The target is a zinc-ribbon domain-containing protein from Lachnospiraceae.

Target sequence: MAEINDALGAKEYLTEMRKKFDKTMAPEMKAAMKEAINALDLQISQSPDITGDGYAPGTDQIVYDTWHCPNCGCSYEYPDDTHDFCPACGQAIRWPQEDS

Starting minibinder: QKKIKKLKFKFEGFEIEIDLSSGGSMEDYSKLFVKYVKELLKSRSSKKNNFKLIVAIAFAFMIANLAENDGDDVEEAFKDFQKFLEKLEKQ

Predicted structure:
């Protein structure tokens, strides 16, 4: 059984319960549990793609001004329009830490 | 006819209470379940424990459903949930 203290472990738990009680649960409740399982997928954070298409004037340094949701691909301004959850699809975003 | 009216338990310092006393069908309970999950997804306080709240809500509604059909399934579900909680405490 996977680690239970994170969203992946929680997803595995609910998946097991949905299967175990398949004959006893109402179809509507099984569908609702599927929605919860999908929500847990979105809670598993993923690193954004941070990109740029130009250079700072007079340098060879790329200006990183865009980030992309790793789940749905939507683009946003970096760093001025950053979110902990993608506004389009709800995917949790893991922002890089600079120190400690 | 055993109908769970209220499910209350403590989870990770949160007191979780689901009020089912208004009655209704499994369809009504399923809609309420989905509503609670969607409200959690919209929360800007997306802290480390949102997945725990999603599991707690799902467990509560599963128990409500199982209690209408088979009390032995309810007991088994509680044992499985306790095992999940014990593993969670080992973090």
């Amino acid at each position: 059984m996977a680690e239970i203290n994170d969203a992946l472990g929680a997803k595995e738990y609910l998946t097991e319960m949905r299967k175990k009680f398949d004959k006893t649960m109402a179809p509507e409740m099984k569908a609702a549990m599927k929605e919860a399982i999908n929500a847990l997928d979105l809670q598993i954070s993923q690193s954004p793609d941070i990109t740029g298409d130009g250079y700072a004037p007079g340098t060879d340094q790329i200006v990183y001004d865009t980030w992309h949701c790793p789940n749905c691909g939507c683009s946003y301004e970096y760093p001025d329009d950053t979110h902990d959850f993608c506004p389009a699809c709800g995917q949790a975003i893991r922002w890089p830490q600079e120190d400690s | 006819q055993k109908k769970i009216k209220k499910l209350k338990f403590k989870f990770e310092g949160f007191e979780i209470e689901i009020d089912l006393s208004s009655g209704g069908s499994m369809e009504d309970y399923s809609k309420l379940f989905v509503k609670y999950v969607k409200e959690l997804l919209k929360s800007r306080s997306s802290k480390k424990n949102n997945f725990k709240l999603i599991v707690a809500i799902a467990f509560a509604f599963m128990i409500a459903n199982l209690a209408e059909n088979d009390g032995d399934d309810v007991e088994e579900a509680f044992k499985d949930f306790q095992k999940f909680l014990e593993k969670l405490e080992k973090q």

All the structures and outcomes here are computed predictions, with no measurement of affinity behind them.

The first design, Y29I + F84Y, is predicted to be harmless, with no clear gain. Binder Tyr29, in helix 1, only grazes target Met29, and isoleucine does the same. In helix 3, Phe84 lies against target Ala10 and Tyr13, while tyrosine keeps only the Tyr13 contact. Retaining an aromatic ring there may be enough. The starting sequence remains the working design.

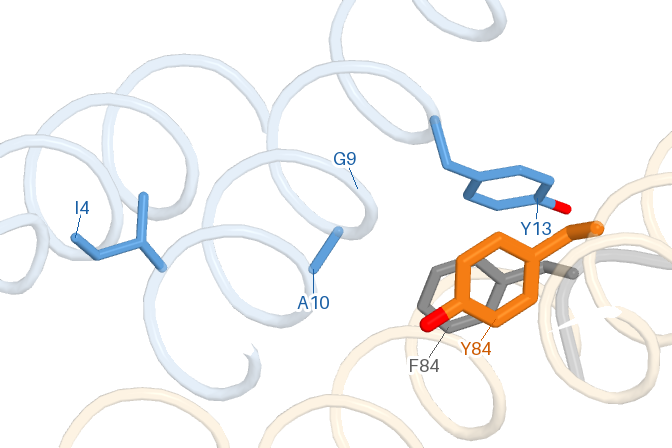
F84Y beside target Ile4, Gly9, Ala10 and Tyr13, with the old side chain gray, the new one orange and target residues blue, as in all the close-ups. In every panel, a dashed line is a polar contact in that particular model; the description keeps to bonds found in a majority of the models.

V34L + N65W is predicted to be very harmful. Binder Val34, in helix 1, rests on target Ala32 and Glu35. Asn65, in helix 2, sits against target Met25 and Met29 and hydrogen-bonds to the backbone of Ala26. The variant has no reliable placement on the target. Tryptophan could hardly reproduce the small amide's fit against that loop, but this pair alone cannot separate the two changes, and neither is kept.

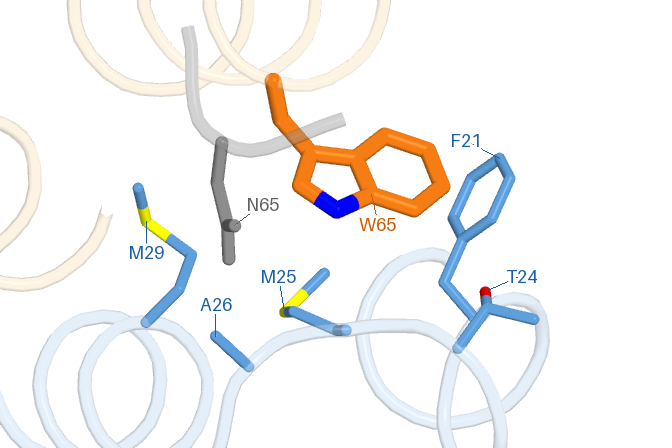
N65W with target Phe21, Thr24, Met25, Ala26 and Met29.

The prediction for M26I + A58L + M62I is harmful, and all three are dropped. Binder Met26, in helix 1, touches target Ala26. In helix 2, Ala58 meets target Leu14, and Met62 reaches among Met17, Phe21 and Met33. The new complex is too uncertain to read. All three positions stay hydrophobic, so shape is a plausible culprit: leucine needs more room than alanine, and branched isoleucine lacks methionine's flexible reach.

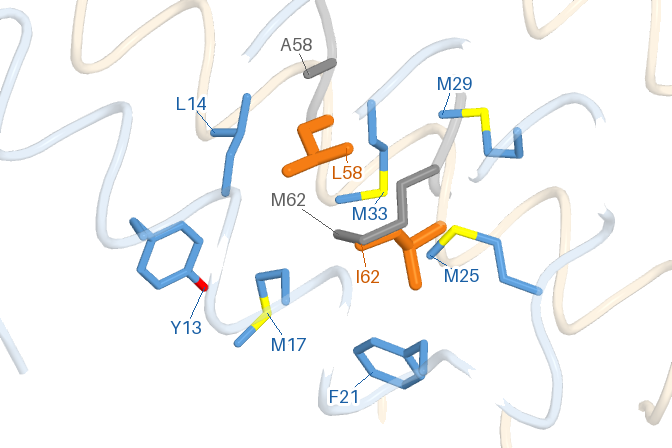
M62I and A58L among target Tyr13, Leu14, Met17, Phe21, Met25, Met29 and Met33.

D73Q is predicted to be harmful. Asp73, in a binder loop, lies against target Phe21 and hydrogen-bonds to Thr24. Glutamine keeps both interactions and adds packing on Thr24. Elsewhere some contacts form, including a salt bridge from binder Lys38 to target Glu35, while binder Ile54, Met62 and Asn69 lose packing on target Ala36, Met33 and Thr24, respectively. The longer side chain may shift helix 2, though the local contacts do not explain the result. Asp73 stays.

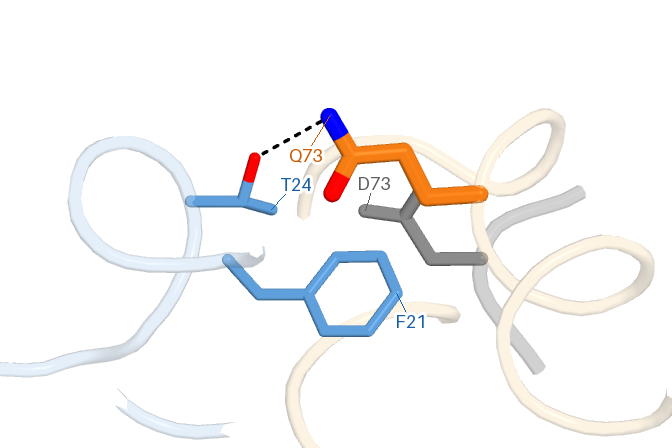
D73Q next to target Phe21 and Thr24.

L88F comes out as harmless in the prediction, but brings no advantage. Leu88, in binder helix 3, has no consistent partner, whereas phenylalanine reaches target Asp6. Binder Lys38, Leu41 and Lys48 also gain contacts, but Ile54 comes away from target Ala36 and Leu40, and Ala58 from Leu14. Gains at the rim may simply offset losses in the middle, and the working design is unchanged.

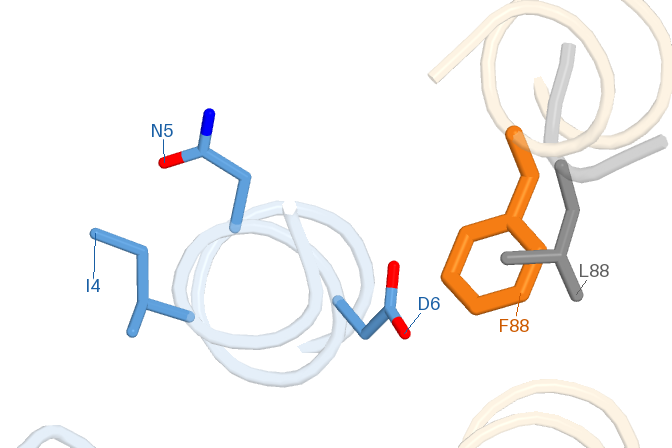
L88F near target Ile4, Asn5 and Asp6.

F51Q is predicted to be strongly harmful. Phe51, in binder helix 2, lays its ring against target Asp6 and Ala7, where the N-terminal loop runs into a helix. With glutamine, no dependable binding mode emerges. A flexible polar amide is probably a poor substitute for that broad, flat surface, so Phe51 is retained.

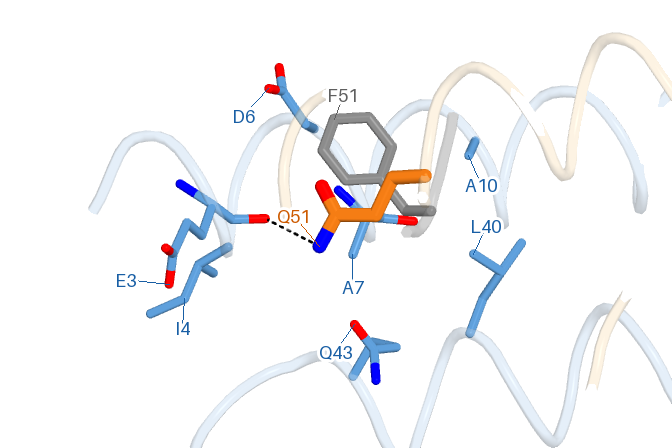
F51Q with target Glu3, Ile4, Asp6, Ala7, Ala10, Leu40 and Gln43.

For S30I the prediction is very harmful. Ser30, in binder helix 1, fits against target Glu28 and hydrogen-bonds to the backbone of Glu28 and Met29. Isoleucine has no hydroxyl to make those bonds, and the modelled complex becomes unreliable. Its bulk probably also obstructs such a close approach to the target's main chain. The change is discarded.

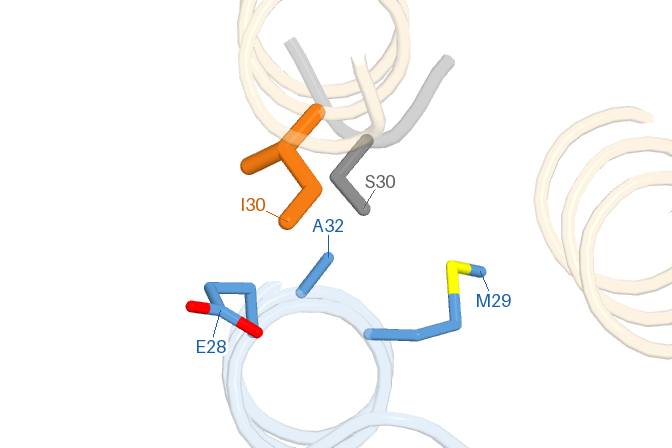
S30I against target Glu28, Met29 and Ala32.

F51L is predicted to be severely harmful and is not adopted. Leucine preserves the hydrophobic character of binder Phe51, which covers target Asp6 and Ala7, yet it gives no trustworthy pose. Taken with the glutamine result, this suggests that a greasy side chain is insufficient here, and that the ring's size and flatness matter.

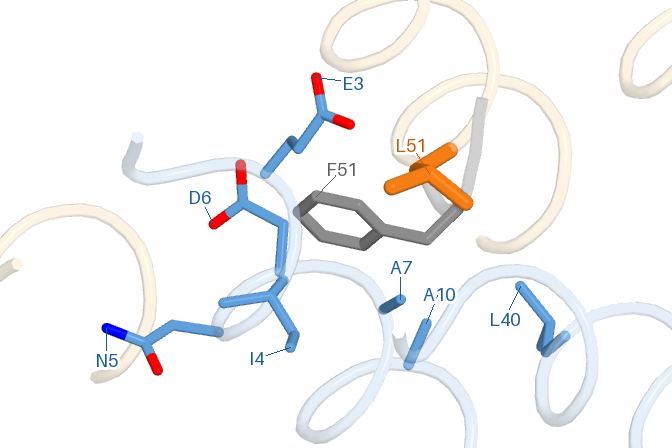
F51L with target Glu3, Ile4, Asn5, Asp6, Ala7, Ala10 and Leu40.

Together, E27K + S30W + R44Y are predicted to be very harmful. Binder Glu27, in helix 1, only brushes target Glu28, and the loop residue Arg44 has no regular partner. Ser30 again gives up its hydrogen bonds to the backbone of target Glu28 and Met29, and the binder's position becomes uncertain. Tryptophan is the natural suspect, given what isoleucine does there, although it is not tested alone. None of the three is kept.

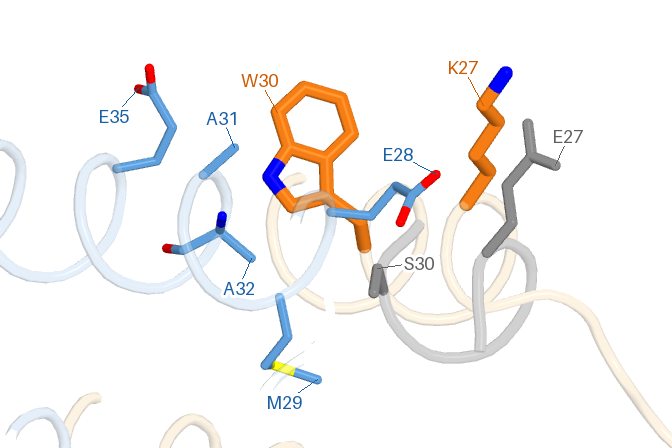
S30W and E27K beside target Glu28, Met29, Ala31, Ala32 and Glu35.

V34H is also predicted to be strongly harmful. Binder Val34 offers an aliphatic surface to target Ala32 and Glu35, and with histidine there is no credible docked arrangement. A rigid, polar ring may sit badly against this helix face, even with a glutamate nearby as a possible partner. The working design keeps valine.

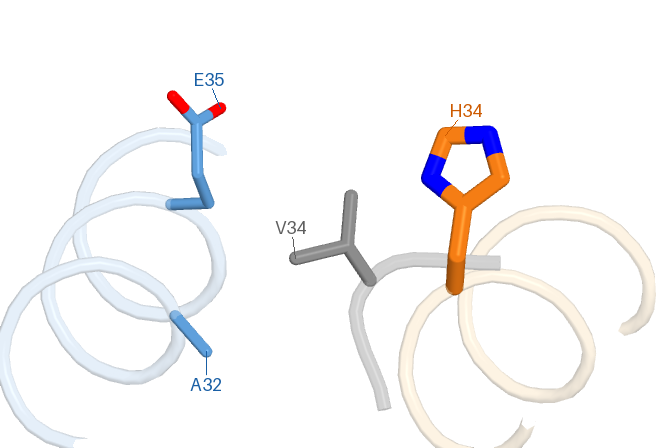
V34H laid onto the earlier design's pose, with target Ala32 and Glu35.

N65V is predicted to be highly harmful and is set aside. Valine cannot make the hydrogen bond from binder Asn65 to the backbone of target Ala26, and the complex is too poorly defined to show whether packing on Met25 and Met29 survives. Since valine is fairly small, the likely problem is the missing amide, which the earlier tryptophan variant also lacks.

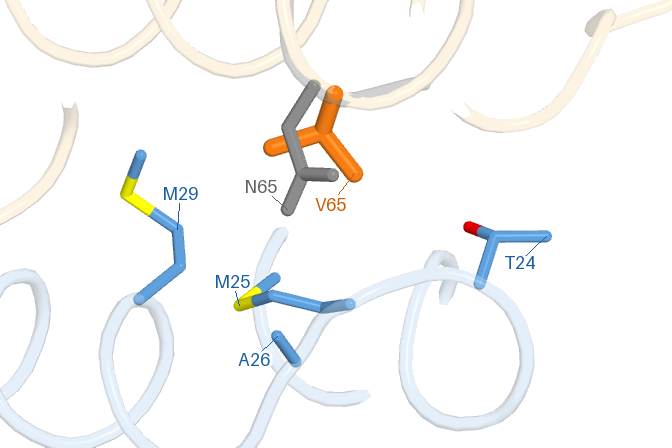
N65V with target Thr24, Met25, Ala26 and Met29.

K47D is predicted to be harmful. Lys47, in the loop before binder helix 2, has no lasting target contact, and aspartate merely skims target Gln43. Binder Phe51 and Val55 pick up target Ile4, while farther along the helix Met62, Asn65 and Leu66 lose target Met33, Met25 and Thr24, respectively. The helix may settle a little differently, but nothing at position 47 itself accounts for the outcome. The change is not taken up here.

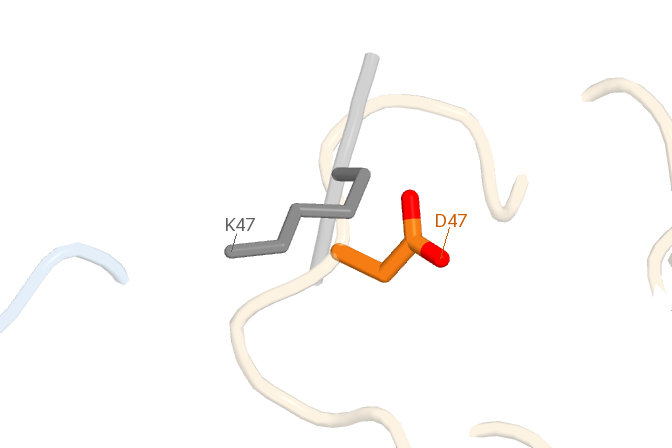
K47D, with no target residue close enough to be drawn.

The pair F51D + I54Q is predicted to be very harmful. Both positions are in binder helix 2, where Phe51 covers target Asp6 and Ala7, and Ile54 meets Ala36 and Leu40. No convincing complex remains. The pair makes a nonpolar patch polar and probably brings a negative charge close to target Asp6. Losing the ring could suffice, so this says little about Ile54 alone. Both original residues stay.

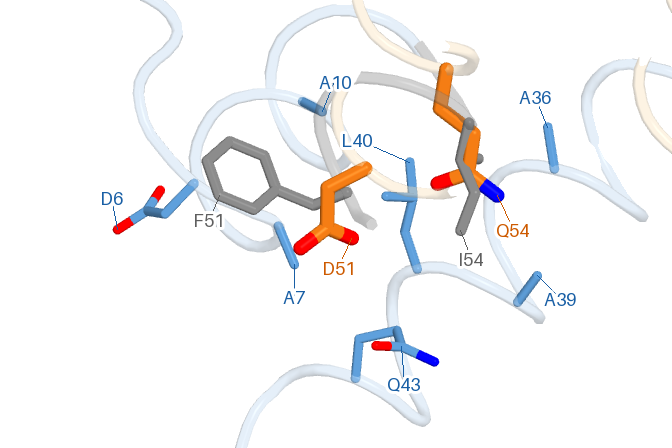
F51D and I54Q with target Asp6, Ala7, Ala10, Ala36, Ala39, Leu40 and Gln43.

F33A + F81L is harmful by prediction and is left behind. Phe33, in binder helix 1, spreads across target Met29, Ala32, Met33 and Ala36, while Phe81, in helix 3, leans on target Tyr13. The variant's pose is unresolved. Alanine would leave a hollow in the hydrophobic interface, and leucine removes an aromatic neighbor of Tyr13, so either could contribute.

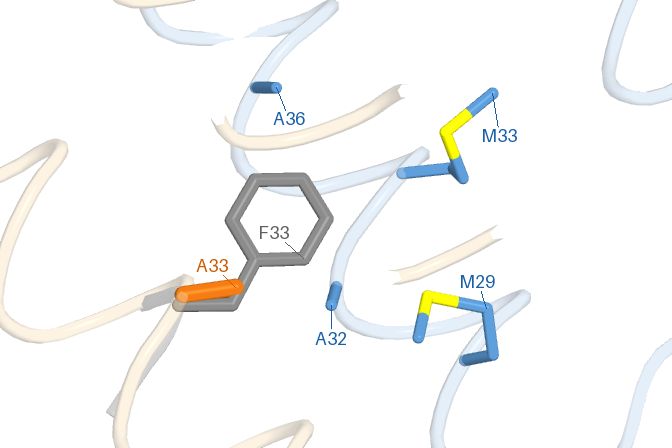
F33A facing target Met29, Ala32, Met33 and Ala36.

L41R + I54N is predicted to be severely harmful. Leu41, in binder helix 1, touches target Ala39, next to where Ile54 meets Ala36 and Leu40. With arginine and asparagine, the binder finds no well-defined position. Covering this nonpolar stretch with charged and polar groups would plausibly cost water interactions that the target cannot replace. The pair is dropped, with the share of each change unknown.

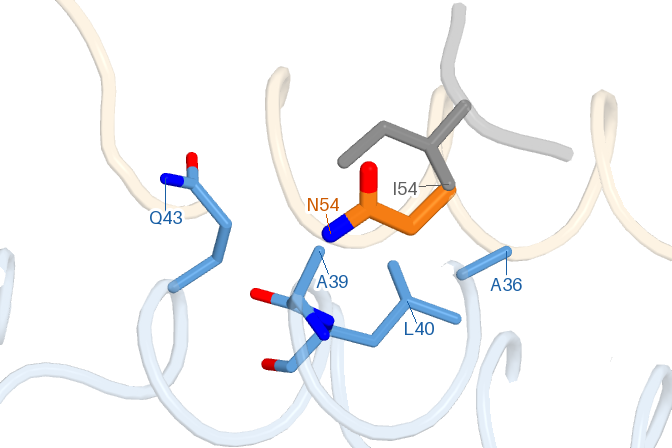
I54N laid onto the earlier design's pose, with target Ala36, Ala39, Leu40 and Gln43.

Y29H is predicted to be harmless, performing about like the working design. Histidine at binder position 29 makes the same glancing contact with target Met29 as tyrosine, and binder Phe84 gains a contact with target Gly9. With isoleucine tolerated too, this position seems to contribute little to recognition. The starting sequence is still the working design.

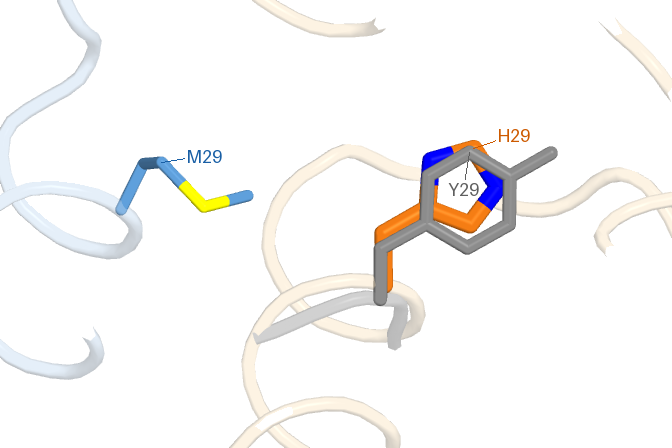
Y29H near target Met29.

On its own, V34L is predicted to be helpful. Binder Leu34 keeps valine's contacts with target Ala32 and Glu35 and extends to Ala36. Binder Leu41, Lys48 and Phe51 gain target Gln43, Asn5 and Leu40, respectively, although Phe33 loses Met29 and Ile54 loses Ala36 and Leu40. Leucine probably covers the small alanines better without histidine's polarity, and it generally suits a helix better than valine. This also points to N65W as the trouble in the earlier pair. The V34L variant becomes the working design.

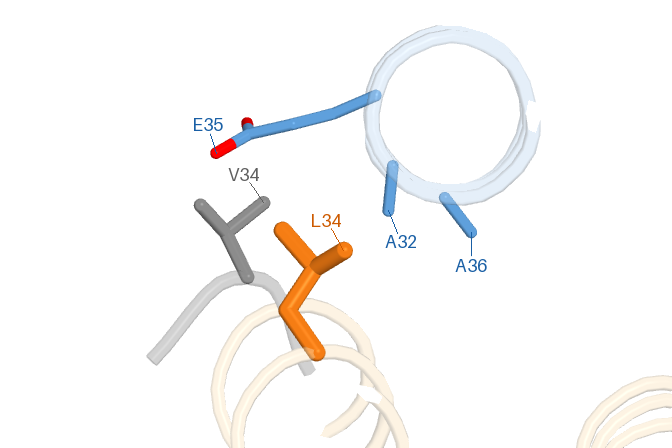
V34L against target Ala32, Glu35 and Ala36.

Added to that, F59D + A77Y is predicted to be helpful. Phe59, in binder helix 2, hardly reaches target Met17, whereas aspartate hydrogen-bonds to Tyr13 and sits against both Tyr13 and Met17. A carboxylate is a good acceptor for a tyrosine hydroxyl. Position 77, in binder helix 3, has no persistent target contact in the working design or with tyrosine. The new bond is the visible explanation, but an indirect effect of Tyr77 cannot be excluded. Both changes join the working design.

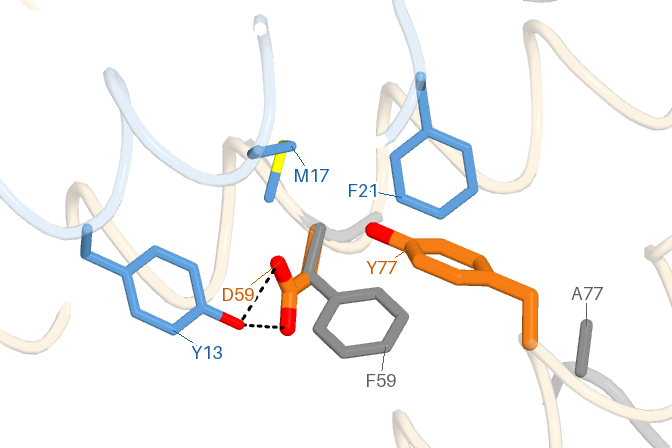
F59D and A77Y with target Tyr13, Met17 and Phe21.

For S46N + K47D + L66F, the predicted effect is helpful. In binder helix 2, Leu66 by now only grazes target Phe21 and Thr24, while phenylalanine packs against Phe21, a natural aromatic pairing. In the binder loop, Asn46 brushes target Gln43, which Ser46 did not, and Asp47 gives up lysine's faint contact with it. The backbone of binder Ser45 now hydrogen-bonds to Gln43 in place of Leu41's packing, and binder Met62 gains target Met33. Better aromatic packing and a resettled loop may both contribute. K47D was predicted to be harmful alone, so it may depend on context or simply be outweighed. All three are carried forward.

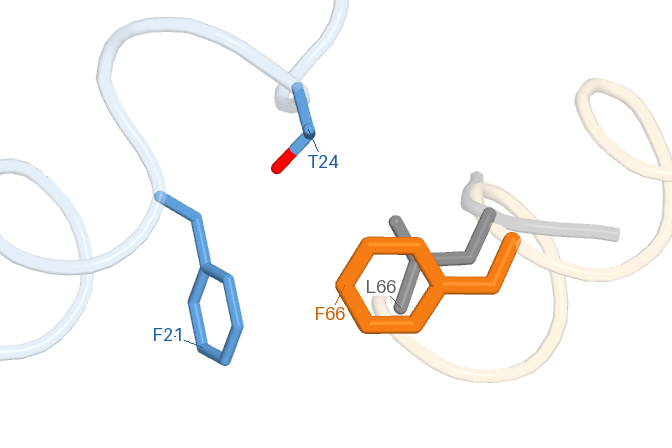
L66F beside target Phe21 and Thr24.

This is the best design of the run, carrying V34L + S46N + K47D + F59D + L66F + A77Y. It is predicted to be far better than the start, with a confidently modelled interface.

Final minibinder: QKKIKKLKFKFEGFEIEIDLSSGGSMEDYSKLFLKYVKELLKSRSNDKNNFKLIVAIADAFMIANFAENDGDDVEEYFKDFQKFLEKLEKQ

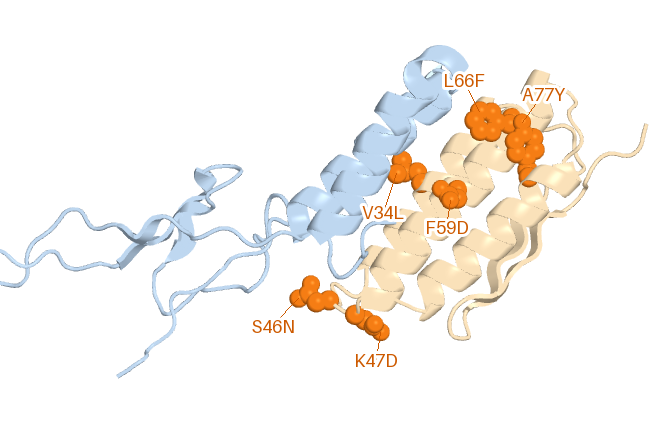
The whole final complex, with the target pale blue, the binder pale orange and the side chains that differ from the start as orange spheres.

The predictions favor a binder that covers the target's alanine- and methionine-rich helices with well-fitted hydrophobic side chains. Binder position 51 wants an aromatic ring, which in the final model spans target Asp6, Ala7, Ala10, Leu40 and Gln43. Position 34 favors leucine against target Glu35 and Ala36. Binder Phe33, Leu41, Ile54, Ala58 and Met62 fill out the nonpolar surface, and Phe66 meets target Phe21, although the evidence for these comes from combined changes.

Polar residues are favored where they have a definite partner. Binder Ser30 bonds to the backbone of target Glu28 and Met29, and Asn65 to that of Thr24 and Ala26, so these positions call for compact hydrogen-bonding side chains. Binder Asp59 pairs with target Tyr13, and aspartate is preferred to glutamine at binder position 73.

The predictions argue against bulky or nonpolar replacements at binder positions 30 and 65, against losing the ring at 51, and against polar groups at 34 and probably at 41 and 54. Binder positions 29, 84 and 88 tolerate the changes tried, but an extra contact at the rim brings no clear predicted benefit when central packing loosens.